Q: The target is a lipocalin-like domain-containing protein from Odoribacteraceae.

Target sequence: MKKHLLYLCLLLSGLFVACGEDDNDNKIYQLQGTWTVQNKAVKVWPREGGQTEALALEDSLLQYTFLEENSEIIFHNDSISLTISYMGFTQPGTYACSLRKNILNIVPPDNLPLILEGTVNLNSPILEFTFTTESYMTILQLLHPSFYDRILSANVSYILQRNE

Starting minibinder: SEEARIKAELAGYAAELYQLKDDYWELFSDDNRQKVRELVGAFDEFVAAGEPPLILKNTVQVYIWLLKPNIEQVLAAQ

Structure prediction before any mutation:
Amino acid sequence: MKKHLLYLCLLLSGLFVACGEDDNDNKIYQLQGTWTVQNKAVKVWPREGGQTEALALEDSLLQYTFLEENSEIIFHNDSISLTISYMGFTQPGTYACSLRKNILNIVPPDNLPLILEGTVNLNSPILEFTFTTESYMTILQLLHPSFYDRILSANVSYILQRNE
Amino acid sequence: SEEARIKAELAGYAAELYQLKDDYWELFSDDNRQKVRELVGAFDEFVAAGEPPLILKNTVQVYIWLLKPNIEQVLAAQ
């Protein structure tokens, strides 16, 4: 049998690994290190009330994001260390995480019923992290149902600066 | 049934939240008492608003998680 079939099998094996562990390991290594939250933003598409309602909801939801400006985030291999801030409580912790293509998933602590998932866009030394719409809308449904009822779609994004 | 299971779990978690507040109330600082009152008050408002049991169950689980490190910190300081 020809060497080309062997190379095809190796290429296909690499593709399967890239869909799993290899893709996660390779791309998440680029995130490794310490980052500082420089800015956060909320974007809302309300069910009713147009731009006026959108701006009001965006302002209200800024206090209900999980990461504060100037907080630190540390990626180390398949783990992320961060401090979750909510309603005046702080919760420092280290959580398992994985990166599949540009989607970062963070395993919630204690089997909490949260989906912690977002897109990453790396333009070193800047990292943009945006909760997926599904992730953030689930958070709103669970924790802020009165806001959830007013919102067609929303997301939260962060601009992170790599520490030196 | 699934609904009966969710309601039973909710009752257990709600009791836990209230017990954590009550058991440690005297150990919290004045500032922490205010935060705990606001957290439990928010849960009570969701109950009064008639939110579905699954929503209430998931909310109270998160609230218990938010509260526990402050309790552990107070106990470690004793």
């Amino acid at each position: 049998m020809k060497k080309h079939l062997l190379y095809l099998c190796l290429l296909l094996s690499g593709l399967f690994v890239a869909c799993g562990e290899d893709d996660n390991d390779n791309k998440i290594y680029q995130l490794q290190g310490t980052w500082t939250v420089q800015n956060k933003a909320v974007k809302v598409w309300p069910r009713e009330g147009g731009q006026t309602e959108a701006l009001a909801l965006e302002d209200s939801l800024l206090q209900y994001t999980f990461l504060e400006e100037n907080s630190e985030i540390i990626f180390h291999n398949d783990s992320i260390s961060l401090t979750i801030s909510y309603m005046g409580f702080t919760q420092p912790g280290t959580y398992a995480c994985s990166l599949r293509k540009n989607i970062l998933n963070i395993v919630p602590p204690d089997n909490l019923p949260l989906i912690l998932e977002g897109t990453v866009n790396l333009n070193s030394p800047i990292l943009e992290f945006t909760f997926t719409t599904e992730s953030y809308m689930t958070i709103l449904q669970l924790l802020h149902p009165s806001f959830y009822d007013r919102i067609l779609s929303a997301n939260v994004s962060y601009i992170l600066q790599r520490n030196e | 049934s699934e609904e009966a299971r969710i309601k039973a779990e909710l009752a257990g978690y709600a009791a836990e939240l209230y017990q954590l507040k009550d058991d440690y109330w005297e150990l919290f600082s004045d500032d922490n008492r205010q935060k705990v009152r606001e957290l439990v008050g928010a849960f009570d408002e969701f109950v009064a608003a008639g939110e579905p049991p699954l929503i209430l169950k998931n909310t109270v689980q998160v609230y218990i998680w938010l509260l526990k490190p402050n309790i552990e910190q107070v106990l470690a300081a004793q």

A: All structures and effects on binding here are computed predictions, not measurements.

Q: Is the binder replacement P69->L bad news for predicted binding?

A: Yes, it's bad news. P69, in the binder's third helix, rests against Q91 on a target strand. With leucine there is no reliable bound arrangement, perhaps because the larger side chain lacks room. The starting design remains the current lead.

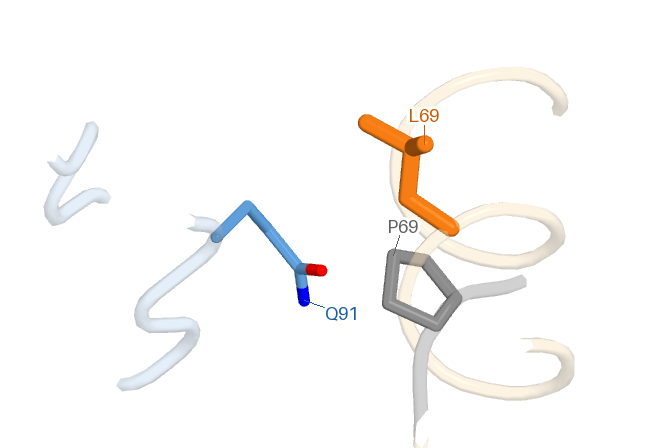
P69->L beside target Q91, with the old side chain gray, the new one orange and target residues blue. The close-ups each come from a single predicted structure, whose polar contacts are dashed; some don't hold up in repeat predictions, and the text doesn't count them.

Q: Does Y63->W/W65->V make this a weaker binder in the predictions?

A: Yes, weaker. Binder Y63 lies against target M87, while W65 touches target I84, Q91, P109 and L112 and hydrogen-bonds through its backbone to Q91. The mutant cannot be placed with confidence. Valine probably cannot cover that broad patch, though either replacement could be responsible.

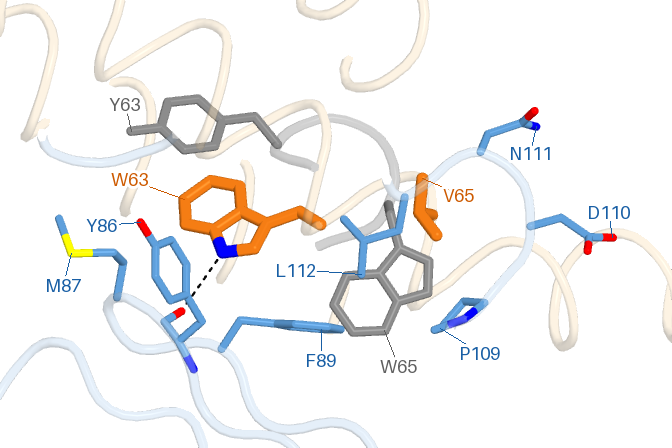
Y63->W/W65->V among target residues including Y86, M87, P109 and L112.

Q: Is L39->K a predicted gain or loss for binding?

A: Seemingly a large loss. L39, in the binder's second helix, meets target M87 and F89, and the lysine mutant has no dependable pose. Burying a charge against those nonpolar side chains is probably costly.

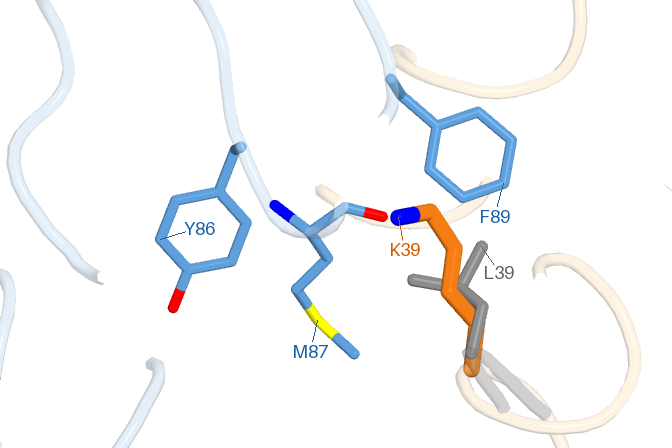
L39->K laid onto the earlier design's pose, with target Y86, M87 and F89.

Q: Would K35->S/W65->H be expected to make binding worse or better?

A: Worse. Binder K35 leans on target G88 and F89 and hydrogen-bonds to the G88 backbone. The mutant's contacts are uncertain. Histidine offers the target's I84, P109 and L112 less nonpolar surface than tryptophan does, a plausible cause that this pair cannot isolate.

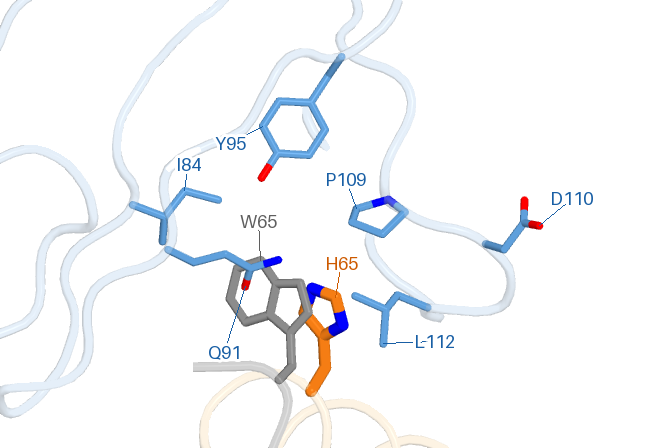
W65->H with target residues including I84, Q91, P109 and L112.

Q: Does N58->K show enhanced predicted affinity over the current lead?

A: Yes, enhanced, and it becomes the current lead. In the third helix, lysine touches the same target residues as asparagine, P113 and L142, and its longer carbon chain may suit them better. Binder T59 gains packing on target L142, and V62 on P113, while I55 leaves target P145 and Y63 leaves M87. Binder E51 also comes near the like-charged target D149.

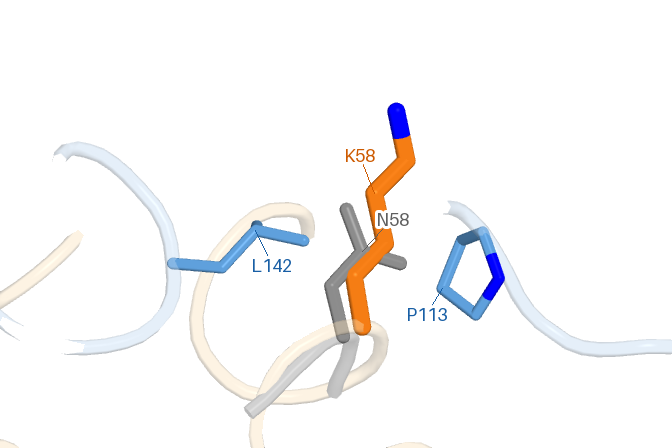
N58->K beside target P113 and L142.

Q: Does K35->H cost anything in computed binding?

A: No cost; predicted binding holds. Histidine reproduces lysine's contacts with target G88 and F89, including the backbone hydrogen bond. With nothing gained, the current lead keeps K35.

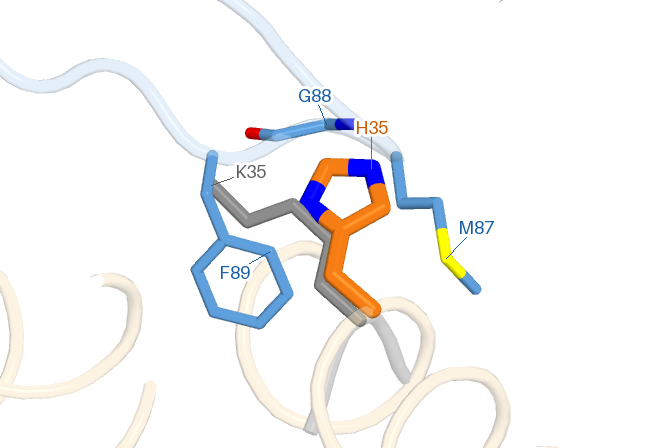
K35->H beside target M87, G88 and F89.

Q: Is Y63->E bad news for modelled binding?

A: Yes, very bad news. In the current lead, Y63 sits against L143 on a target helix, and with glutamate no convincing complex emerges. Trading an aromatic ring for a charge beside leucine likely spoils the hydrophobic fit.

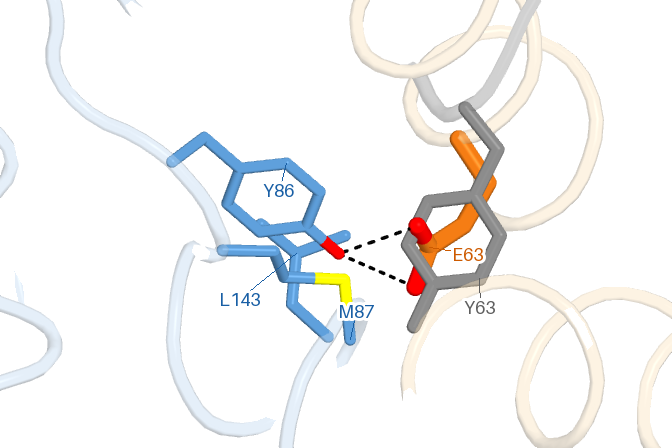
Y63->E with target Y86, M87 and L143.

Q: Is P69->G predicted to weaken the binder?

A: No, it is predicted to bind far more strongly, and becomes the current lead. Glycine only grazes target Q91, where proline packed, but binder Q73 gains a hydrogen bond to the backbone of target T90. Removing proline may let the third helix settle closer to that strand. The gain comes despite binder V62 losing touch with target P113, and L67 with target F89.

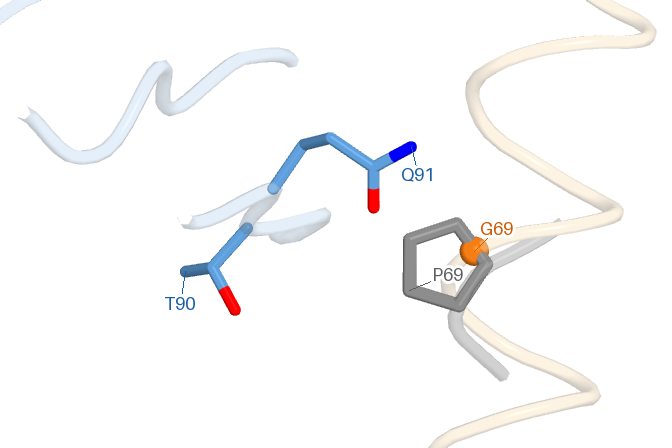
P69->G beside target T90 and Q91.

Q: Is V36->M/K58->V a gain or a loss for predicted binding?

A: Seemingly a loss. Binder V36 packs against target F89, whereas methionine hardly reaches it, and binder L66 loses that ring too. V58 keeps target P113 and L142 and adds L11, while binder Q73 gains a hydrogen bond to target Q91. Looser packing around F89 may outweigh these additions, but neither replacement is tested alone.

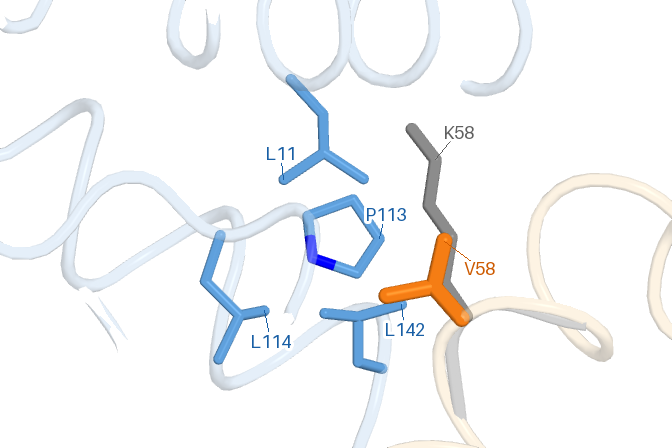
K58->V with target L11, P113, L114 and L142, the old binder laid onto the new pose.

Q: Would E38->K/F46->A make modelled binding worse or better?

A: Neither, so the current lead stays. Binder K38 settles against target M87, which glutamate only brushed, while A46 gives up phenylalanine's contacts with target L143 and P145. Binder W65 also picks up target D110. The gains and losses may cancel, so this does not show that F46 is dispensable.

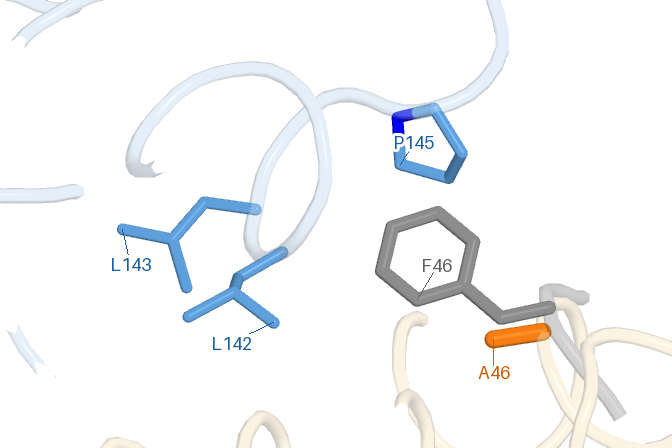
F46->A with target L142, L143 and P145.

Q: Does L39->P show enhanced computed affinity over the current lead?

A: No, greatly diminished. Proline still touches target F89, and binder E38 now does too. However, binder K35 loses its hydrogen bond to target G88, V36 comes off target F89, and T59 stops packing against target L142. Proline lacks the backbone NH that helical hydrogen bonding needs, so it probably distorts the second helix.

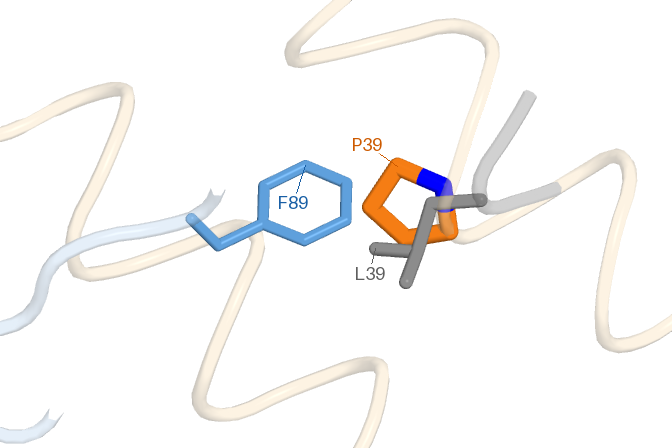
L39->P beside target F89, the old binder laid onto the new pose.

Q: Does Q73->S cost anything in predicted binding?

A: Yes, some is lost. Binder Q73 hydrogen-bonds to the backbone of target T90, whereas serine makes no lasting contact. It is also polar, but presumably too short to span the gap.

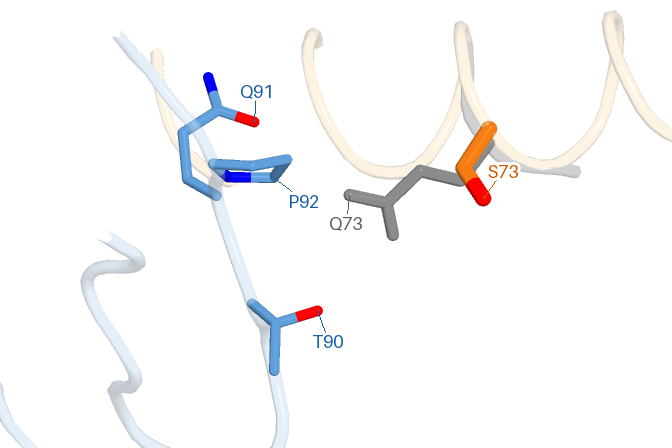
Q73->S with target T90, Q91 and P92.

Q: Is K35->P/V62->I bad news for computed binding?

A: No, it's good news, and both replacements enter the current lead. Binder P35 stays against target G88 and F89, though without the hydrogen bond. I62 keeps valine's contacts with target L114 and L143 and adds L142. Its extra carbon may fill a hydrophobic gap, but the credit cannot be divided between the two.

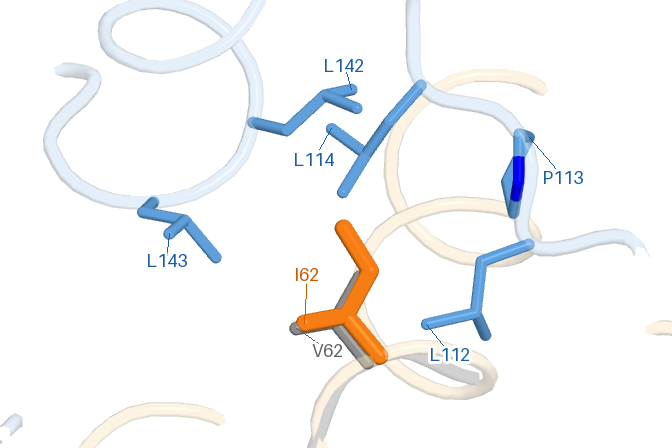
V62->I among target L112, P113, L114, L142 and L143.

Q: Does T59->S make this a weaker binder in the predictions?

A: Yes, weaker. Serine preserves threonine's hydrogen bond to the backbone of target L142, while binder P35 slips off target G88. Threonine's methyl group may help seat the helix, but the local contacts don't explain the result.

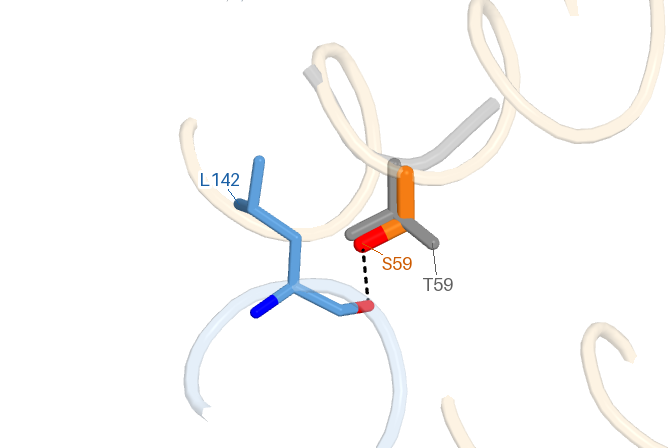
T59->S beside target L142.

Q: Is I62->Y a predicted gain or loss?

A: Seemingly a large loss. Tyrosine keeps target L143 but exchanges L114 and L142 for Y86 and L112. Binder P35, L39 and Y63 lose their contacts with target G88, M87 and L143, respectively. The ring is probably too bulky here and pries the neighboring surfaces apart.

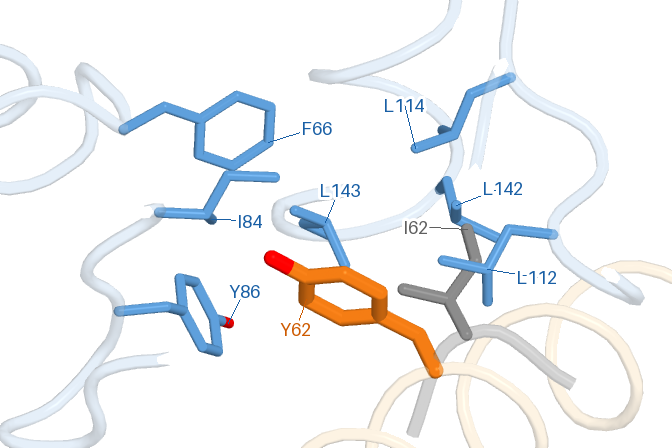
I62->Y among target residues including Y86, L112, L114, L142 and L143.

Q: Would F46->V be expected to make binding worse or better?

A: Far worse. Valine touches target P145 just as phenylalanine does, although binder L39 loses target M87. Those contacts hardly account for so large a drop. Since alanine was tolerated here alongside E38->K, size alone seems insufficient, and valine's poorer fit to a helix may contribute.

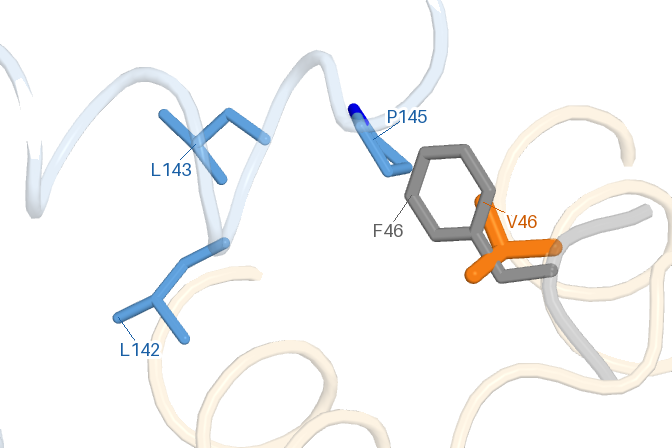
F46->V with target L142, L143 and P145.

Q: Does P35->S/E51->R show enhanced predicted affinity over the current lead?

A: Yes, enhanced, and this mutant takes over as the current lead. Serine keeps proline's contacts with target G88 and F89. In the binder's loop, R51 still lies against target P145 and adds a salt bridge to D149, which glutamate would tend to repel. That charge reversal is an appealing explanation, though serine may also contribute.

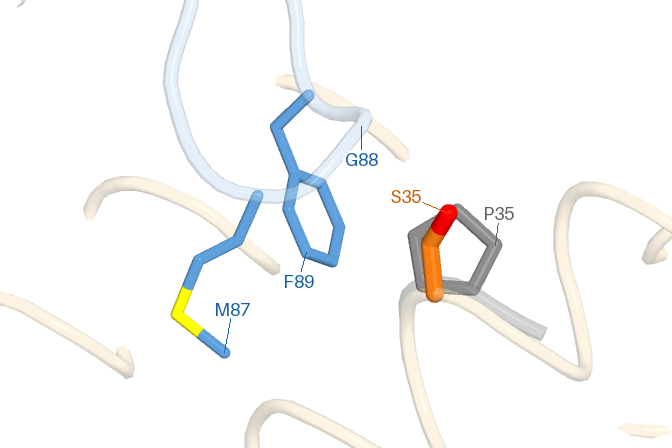
P35->S beside target M87, G88 and F89.

Q: Does I62->H/Y63->S cost anything in modelled binding?

A: Yes, a great deal. Histidine retains target L114 and L143 but swaps L142 for L112, and serine abandons tyrosine's contact with L143. Binder S35 and Q61 lose target G88 and P113, respectively, although R51 gains a hydrogen bond to the backbone of target P145. Both replacements put more polar side chains against a leucine-rich surface, so either could be at fault.

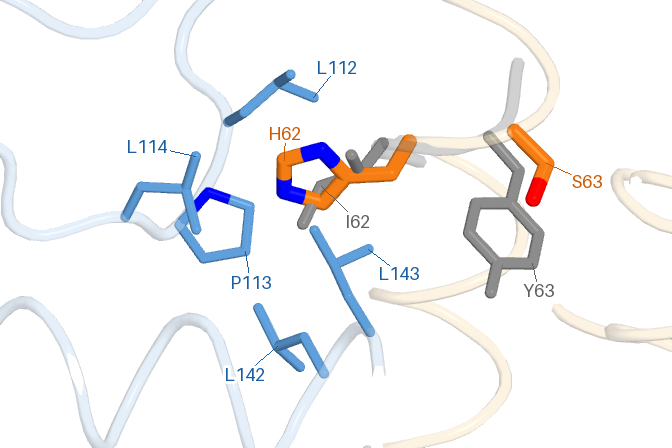
I62->H/Y63->S with target L112, P113, L114, L142 and L143.

Q: Which design comes out best overall?

A: The one carrying K35->S/E51->R/N58->K/V62->I/P69->G, which is predicted to bind far better than the start, with a confidently modelled interface.

Its sequence is: SEEARIKAELAGYAAELYQLKDDYWELFSDDNRQSVRELVGAFDEFVAAGRPPLILKKTVQIYIWLLKGNIEQVLAAQ

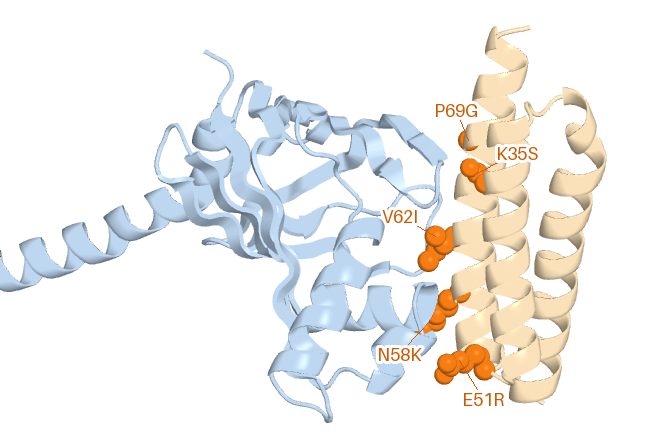
The final complex, with the target pale blue, the binder pale orange and side chains that differ from the start as orange spheres.

Q: What does this target want from a binder?

A: The predictions favor a hydrophobic face spread across two helices. Binder V36 and L39 cover target F89, with L39 also reaching M87. A medium-sized aliphatic residue at binder position 62 fits among target L114, L142 and L143. Aromatic residues surround it, with Y63 on target L143, W65 across target I84, Q91, P109 and L112, and F46 on target P145.

Around that face, they favor lysine at binder position 58, glycine at 69, and T59 and Q73 for hydrogen bonds to the target backbone. A positive charge at 51 appears to suit target D149, although R51, like I62, is supported only as part of a pair. Binder position 35 seems permissive.

They disfavor lysine or proline at binder position 39, valine at 46, leucine at 69, a bulky ring at 62, a negative charge at 63, and shortening 59 or 73 to serine. Paired replacements also suggest keeping the large rings at 63 and 65.